Interviewer: Which surface of the target does the binder cover?

Designer: A helical face of 50S ribosomal protein L6, with a neighbouring strand and loop. The structures and outcomes are all model predictions, untested by experiment.

Interviewer: The target is: MSKIGKKPIIIPEKVEIVRRNSEILIKGPLGELNFSYPEDIFKIEITNKEIKIFPKNLEELDRKTKALWGTLRALLQNKITGVTTGFSKTLILQGLGYNAEVKGREIIFKLGYSHPVSLPIPEGIEVEIKQEKGRVLIIVKGIDKEKVGNFAAKIKELKPADRYHLKGFMYEGEFIPTKPVKKLGK

The starting minibinder, our first baseline, is: MDYDEVIDEVFEQLREYFKEDGSDEDIEELRELEEEVREEVKEIDITSEEDLIIYIFYKMLNSN

This is the structural model for those sequences.
Amino acid sequence: MSKIGKKPIIIPEKVEIVRRNSEILIKGPLGELNFSYPEDIFKIEITNKEIKIFPKNLEELDRKTKALWGTLRALLQNKITGVTTGFSKTLILQGLGYNAEVKGREIIFKLGYSHPVSLPIPEGIEVEIKQEKGRVLIIVKGIDKEKVGNFAAKIKELKPADRYHLKGFMYEGEFIPTKPVKKLGK
Amino acid sequence: MDYDEVIDEVFEQLREYFKEDGSDEDIEELRELEEEVREEVKEIDITSEEDLIIYIFYKMLNSN
């Protein structure tokens, strides 16, 4: 018996899956994505409520095909998650005079350097800036999990929060506001 | 057109599988394969994320 790791993927209520030749179109509230797979190796069955992936060569299933089977499932799940809830990462920018704003496809940061720092926003990424009491929230959103994480990390590296959490970027939830950094005798 | 993000995701999923059921040799093979893919996409005219994913799948199936 194969491991349950090849469990069906549940189709959320607001997601529509349409097969078009060798592609699968995944439609959700946040957008549409195509999904392609090697049809000579895997078969995908779609019902009202679930997707199942099967290798076509059931008689000799080697380790590499099993790994690719699980990978294919994970990538398909990411597509569904992307079009339904999306992926997001929130950074908190703290520091007097620090700010961020979006201009076209760039984010312009004021980080206490002699001039502003700009980053281009990658395709498939949207950024929302929220001003709050004494801090700025930078919300990185997209339907592509990896792109969201990587761009958020790129922003954070522009000015990582110092060891006292006084100035710079931090991930939301990374630092609890009431927890100071221990003194190191400097 | 930054395919590094796609490569990262595919090989992250492959490593997760082999972390449970693989060996150090499996992980090293993945590292070598990932490096090969990153170099090869610089020379190969791959035009979509989906084509890259399929390329990686066949490359892995043909490796040994």

Would ordering Asp21Glu with Ile54Thr give me a better binder?

Designer: Yes, a better one is predicted, and it becomes the baseline. Position 21, in the binder's first helix, loses its backbone hydrogen bond to target Arg63. Position 54, in the third helix, goes from resting on target Ser36 and Tyr37 to grazing Ser36. These losses don't explain the gain.

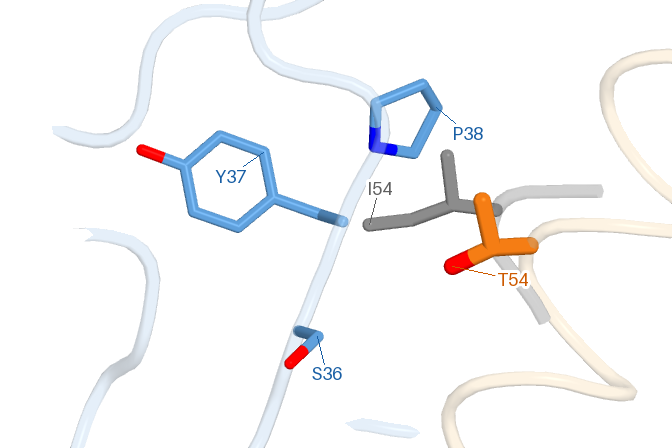
Ile54Thr near Ser36, Tyr37 and Pro38, with the old side chain gray, the new one orange and target residues blue. Each close-up shows one of several predicted models, with close polar atoms joined by dashes; the text counts only contacts that most of the models share.

Interviewer: Does Phe18Tyr with Ile53Gln leave binding unchanged?

Designer: No, predicted binding goes down. Phe18 lies against target Arg63 and Ala67, and Ile53 against target Leu75. Both changes add polarity at these contacts, but with no reliable pose, the cause is uncertain.

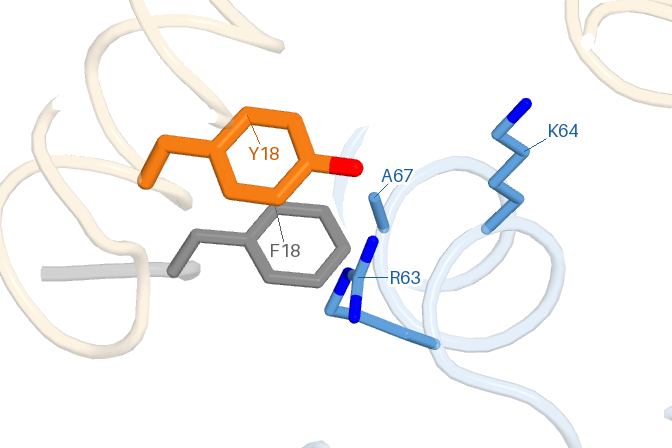
Phe18Tyr near target Arg63, Lys64 and Ala67.

Interviewer: What would you expect Glu21Tyr with Glu50Ser to do to binding?

Designer: Probably strengthen it, so both are kept. Glu21 hardly reaches target Arg63, whereas tyrosine packs and hydrogen-bonds with target Ser2. In the third helix, position 50 trades contact with target Asn34 and a salt bridge to Lys79 for a seat against Ser36. Either change could be responsible.

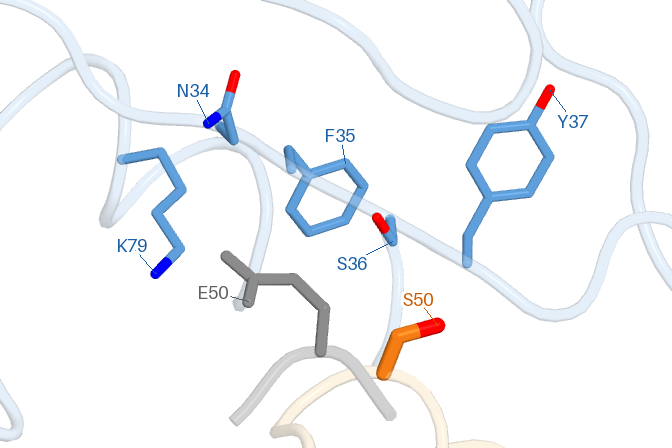
Glu50Ser near target Asn34, Ser36 and Lys79.

Interviewer: Does the Glu9Gln, Tyr21Phe variant bind less well than the baseline?

Designer: No, about as well in the model, and the baseline stays. In the first helix, position 9 moves from target Leu75 and Asn78 to Glu146 and a hydrogen bond with Asp144. Without its hydroxyl, ring 21 leaves target Ser2 for Ile4. The new contacts may simply offset the old.

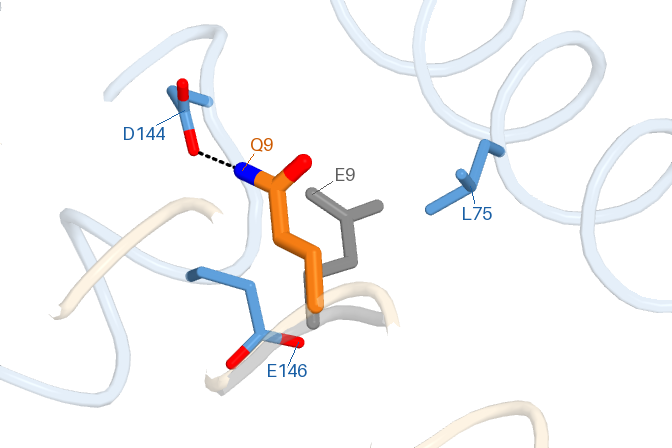
Glu9Gln near target Leu75, Asp144 and Glu146, with the old binder laid onto the new pose.

Interviewer: By your best estimate, does Tyr21Phe with Phe57Arg strengthen, weaken or preserve binding?

Designer: Weakens it greatly, by this estimate. No dependable pose emerges. Phe57, in the third helix, sits among target Pro38, Phe42, Leu68, Thr71 and Leu72. Since Tyr21Phe was tolerated in the previous step, I suspect the charge placed in that greasy pocket.

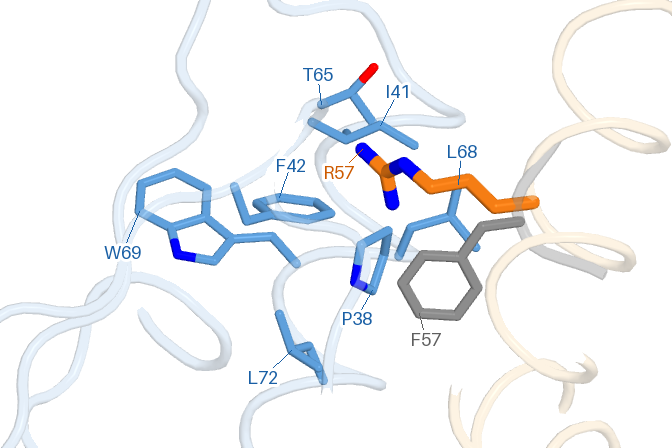
Phe57Arg near target Pro38, Phe42, Leu68 and Leu72, with the variant laid onto the earlier design's pose.

Interviewer: Would Asp26Ala with Glu49Lys give me a better binder?

Designer: No, a far worse one is predicted. Asp26, in the second helix, gives up its salt bridge to target Arg63. Position 49 swaps a bridge to target Lys79 for one to Asp144, which apparently cannot make up for the losses.

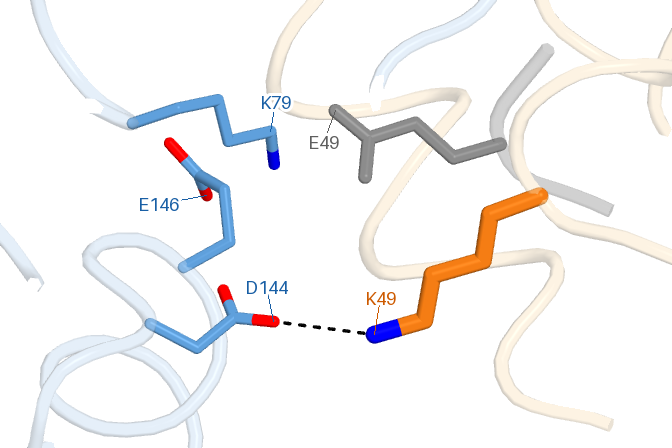
Glu49Lys near target Lys79, Asp144 and Glu146.

Interviewer: Does Tyr58Phe with Leu61His leave binding unchanged?

Designer: No, predicted binding falls steeply. The pose becomes uncertain. In the baseline's third helix, Tyr58 touches target Ile41 and hydrogen-bonds to Asp40, while Leu61 covers target Lys64 and Leu68. Removing the hydroxyl or making that cover polar could each be costly.

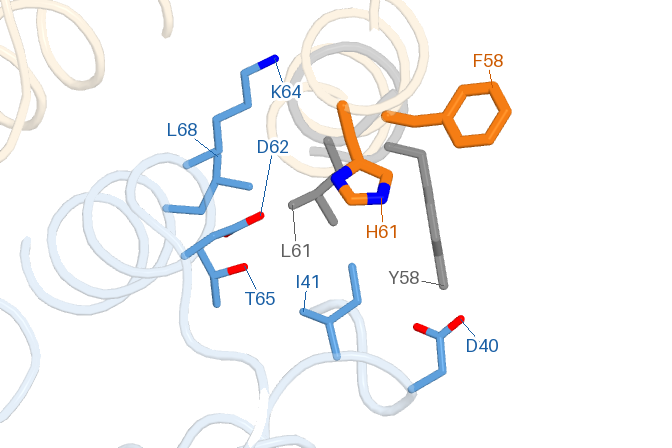
Tyr58Phe and Leu61His near target Asp40, Ile41, Lys64 and Leu68, with the variant laid onto the earlier design's pose.

Interviewer: What should Phe57Leu with Met60Trp do to binding?

Designer: Probably weaken it a great deal. Leucine keeps target Pro38 and Leu68 but loses Phe42, Thr71 and Leu72. Tryptophan retains methionine's contacts with target Lys64 and Leu68, adding Ala67 and a hydrogen bond to the Lys64 backbone. An underfilled pocket or an oversized ring might explain it.

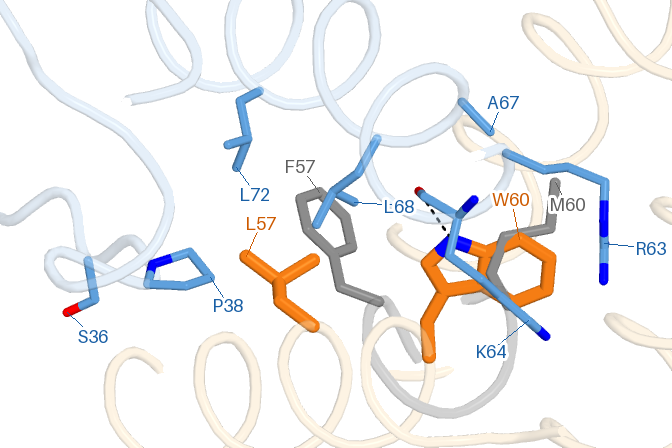
Phe57Leu and Met60Trp near target Pro38, Lys64, Ala67, Leu68 and Leu72.

Interviewer: Does the Val10His, Gln13Tyr variant bind less well than the baseline?

Designer: Yes, far less well in the prediction. In the first helix, Val10 skims target Thr71 and Leu75, and Gln13 rests on Thr71 and Ala74. Two rings may crowd that helical face, though no trustworthy pose shows it.

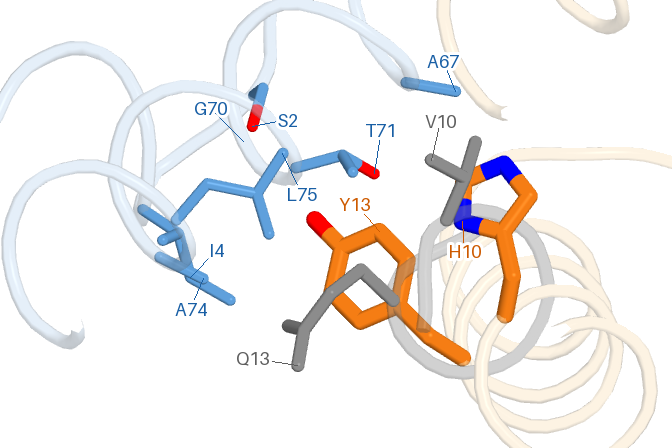
Val10His and Gln13Tyr near target Thr71, Ala74 and Leu75.

Interviewer: Would you estimate that Ile53Gln with Met60Phe strengthens, weakens or preserves binding?

Designer: Strengthens it, by this estimate, giving a new baseline. Position 53 leaves target Leu75 to hydrogen-bond with Ser36. Phe60 keeps target Lys64 and Leu68 and extends to Ala67, a nonpolar surface suited to a ring. Ile53Gln also appeared in the earlier setback, which now points toward Phe18Tyr, although the background differs.

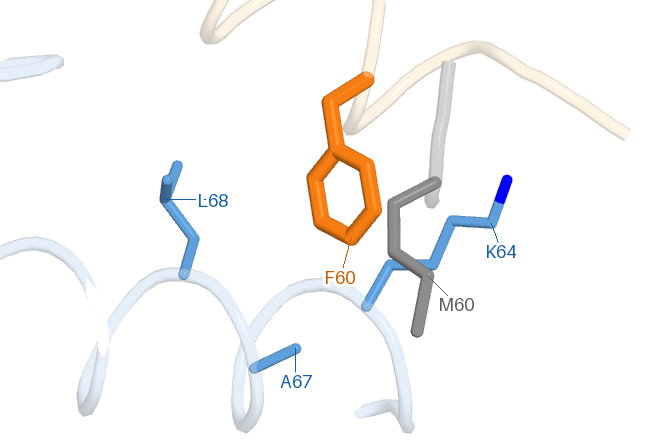
Met60Phe near target Lys64, Ala67 and Leu68.

Interviewer: Would Glu32Lys with Val37Ile give me a better binder?

Designer: No, an equivalent one is expected, so neither is kept. Both positions are in the second helix, without lasting target contact before or after.

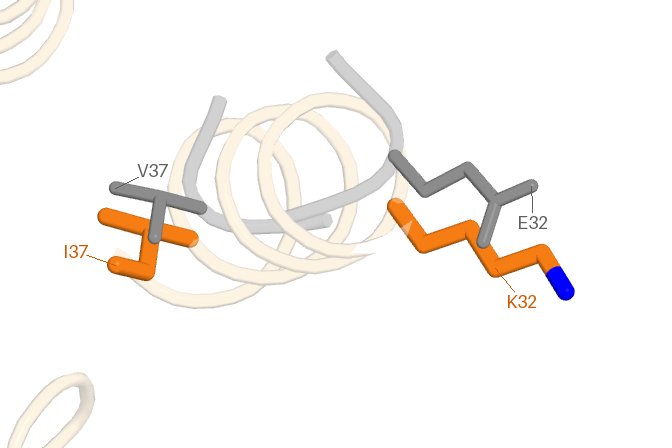
Glu32Lys and Val37Ile, with no target residue close enough to draw.

Interviewer: Does Gln13Glu with Tyr58Met leave binding unchanged?

Designer: No, computed binding goes down. Glu13 leaves target Thr71 and Ala74 but gains a hydrogen bond to Asn78 and a salt bridge to Lys145. Met58 keeps target Pro38 but loses Asp40, hydrogen bond included, which may outweigh those gains.

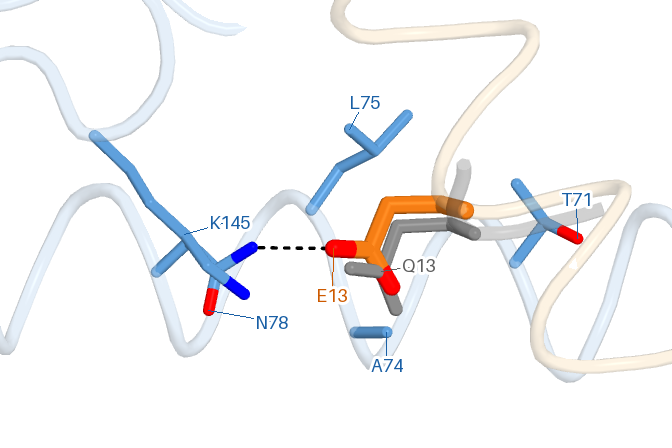
Gln13Glu near target Thr71, Ala74, Asn78 and Lys145.

Interviewer: What do you expect from Phe18Asn with Phe57Tyr?

Designer: Probably much weaker binding. Asn18 loses phenylalanine's contact with target Ala67. Tyr57 preserves its packing and adds a hydrogen bond to the target's Ser36 backbone. That casts suspicion on position 18, though burying a hydroxyl could also hurt.

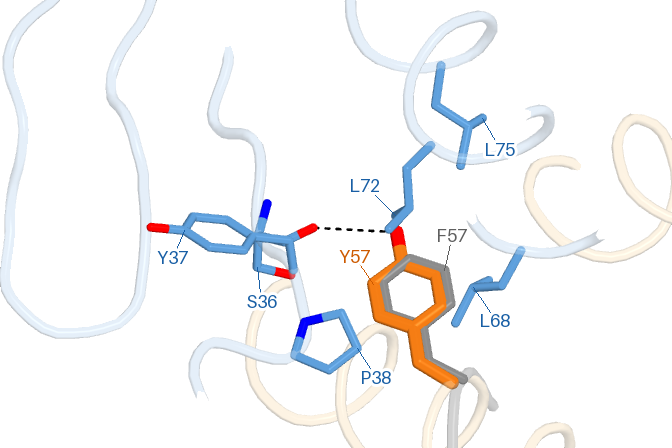
Phe57Tyr near target Ser36, Pro38, Leu68 and Leu72.

Interviewer: Does the Glu12Asn, Ser23Thr, Phe57Met variant bind less well than the baseline?

Designer: No, it is predicted to bind better, and all three carry forward. Glu12 only brushes target Glu146, whereas neutral asparagine hydrogen-bonds to it. Loop position 23 goes from no stable contact to grazing target Arg63. Met57 loses target Tyr37 and Leu75 but holds Pro38, Leu68 and Leu72, the last of which leucine missed. No single change can be credited.

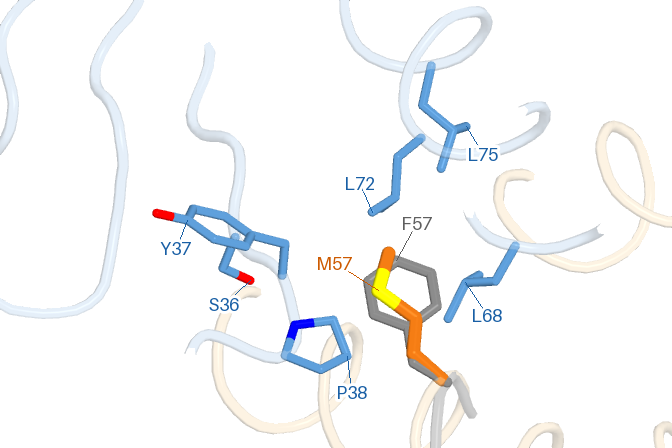
Phe57Met near target Pro38, Leu68 and Leu72.

Interviewer: And your estimate for Glu5Leu with Gln13Glu?

Designer: Stronger binding, by this estimate, so both stay. Leu5 removes a negative charge beside target Asp144 and lies along Glu146 and Lys147. Glu13 again trades target Thr71 for Asn78 and Lys145, this time with the binder's Tyr58 intact, suggesting that Tyr58Met caused the earlier drop.

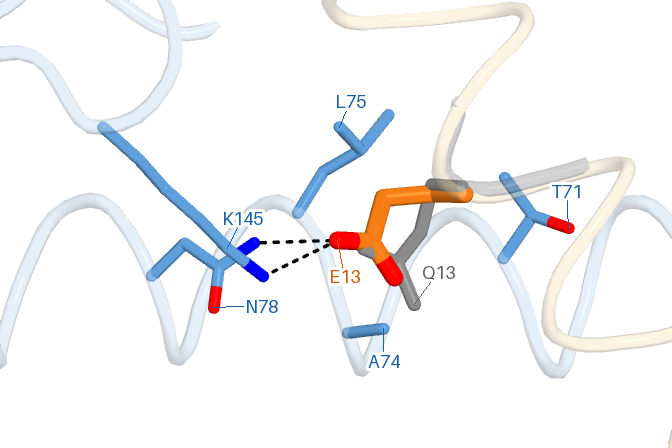
Gln13Glu near target Ala74, Leu75, Asn78 and Lys145.

Interviewer: Which design is best overall?

Designer: This one, predicted to bind far better than the start, with a confidently modelled interface: MDYDLVIDEVFNELREYFKEYGTDEDIEELRELEEEVREEVKEIDITSESDLQTYIMYKFLNSN

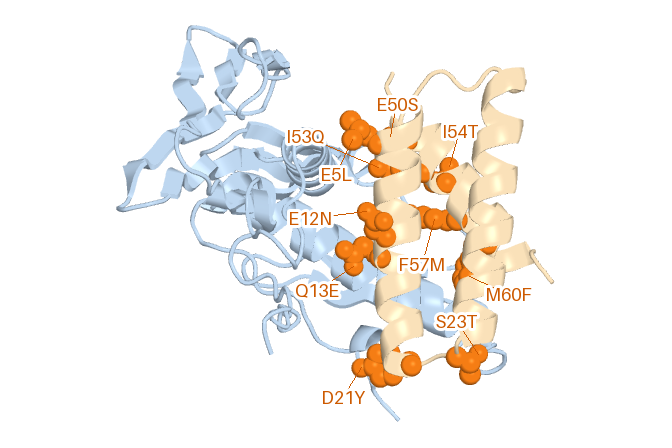
The final complex, with the target pale blue, the binder pale orange and side chains that differ from the start as orange spheres.

Interviewer: So what does this target want from a binder?

Designer: The predictions favor a nonpolar core: binder Met57 against target Pro38, Leu68 and Leu72, with Phe18, Phe60 and Leu61 around target Ala67 and Leu68. At the rim, they favor hydrogen bonds from Tyr58 to target Asp40 and from Ser50 and Gln53 to target Ser36, plus the acids Asp26 and Glu13 facing target Arg63 and Lys145. Neutral side chains at 5 and 12 suit the target's acidic Asp144 and Glu146, and an aromatic at 21 reaches its N-terminus.

Because the changes came in groups, the warnings are inferences: avoid charge at 57, added polarity at 18 or 61, rings at both 10 and 13, and losing the Tyr58 hydroxyl or the Asp26 salt bridge.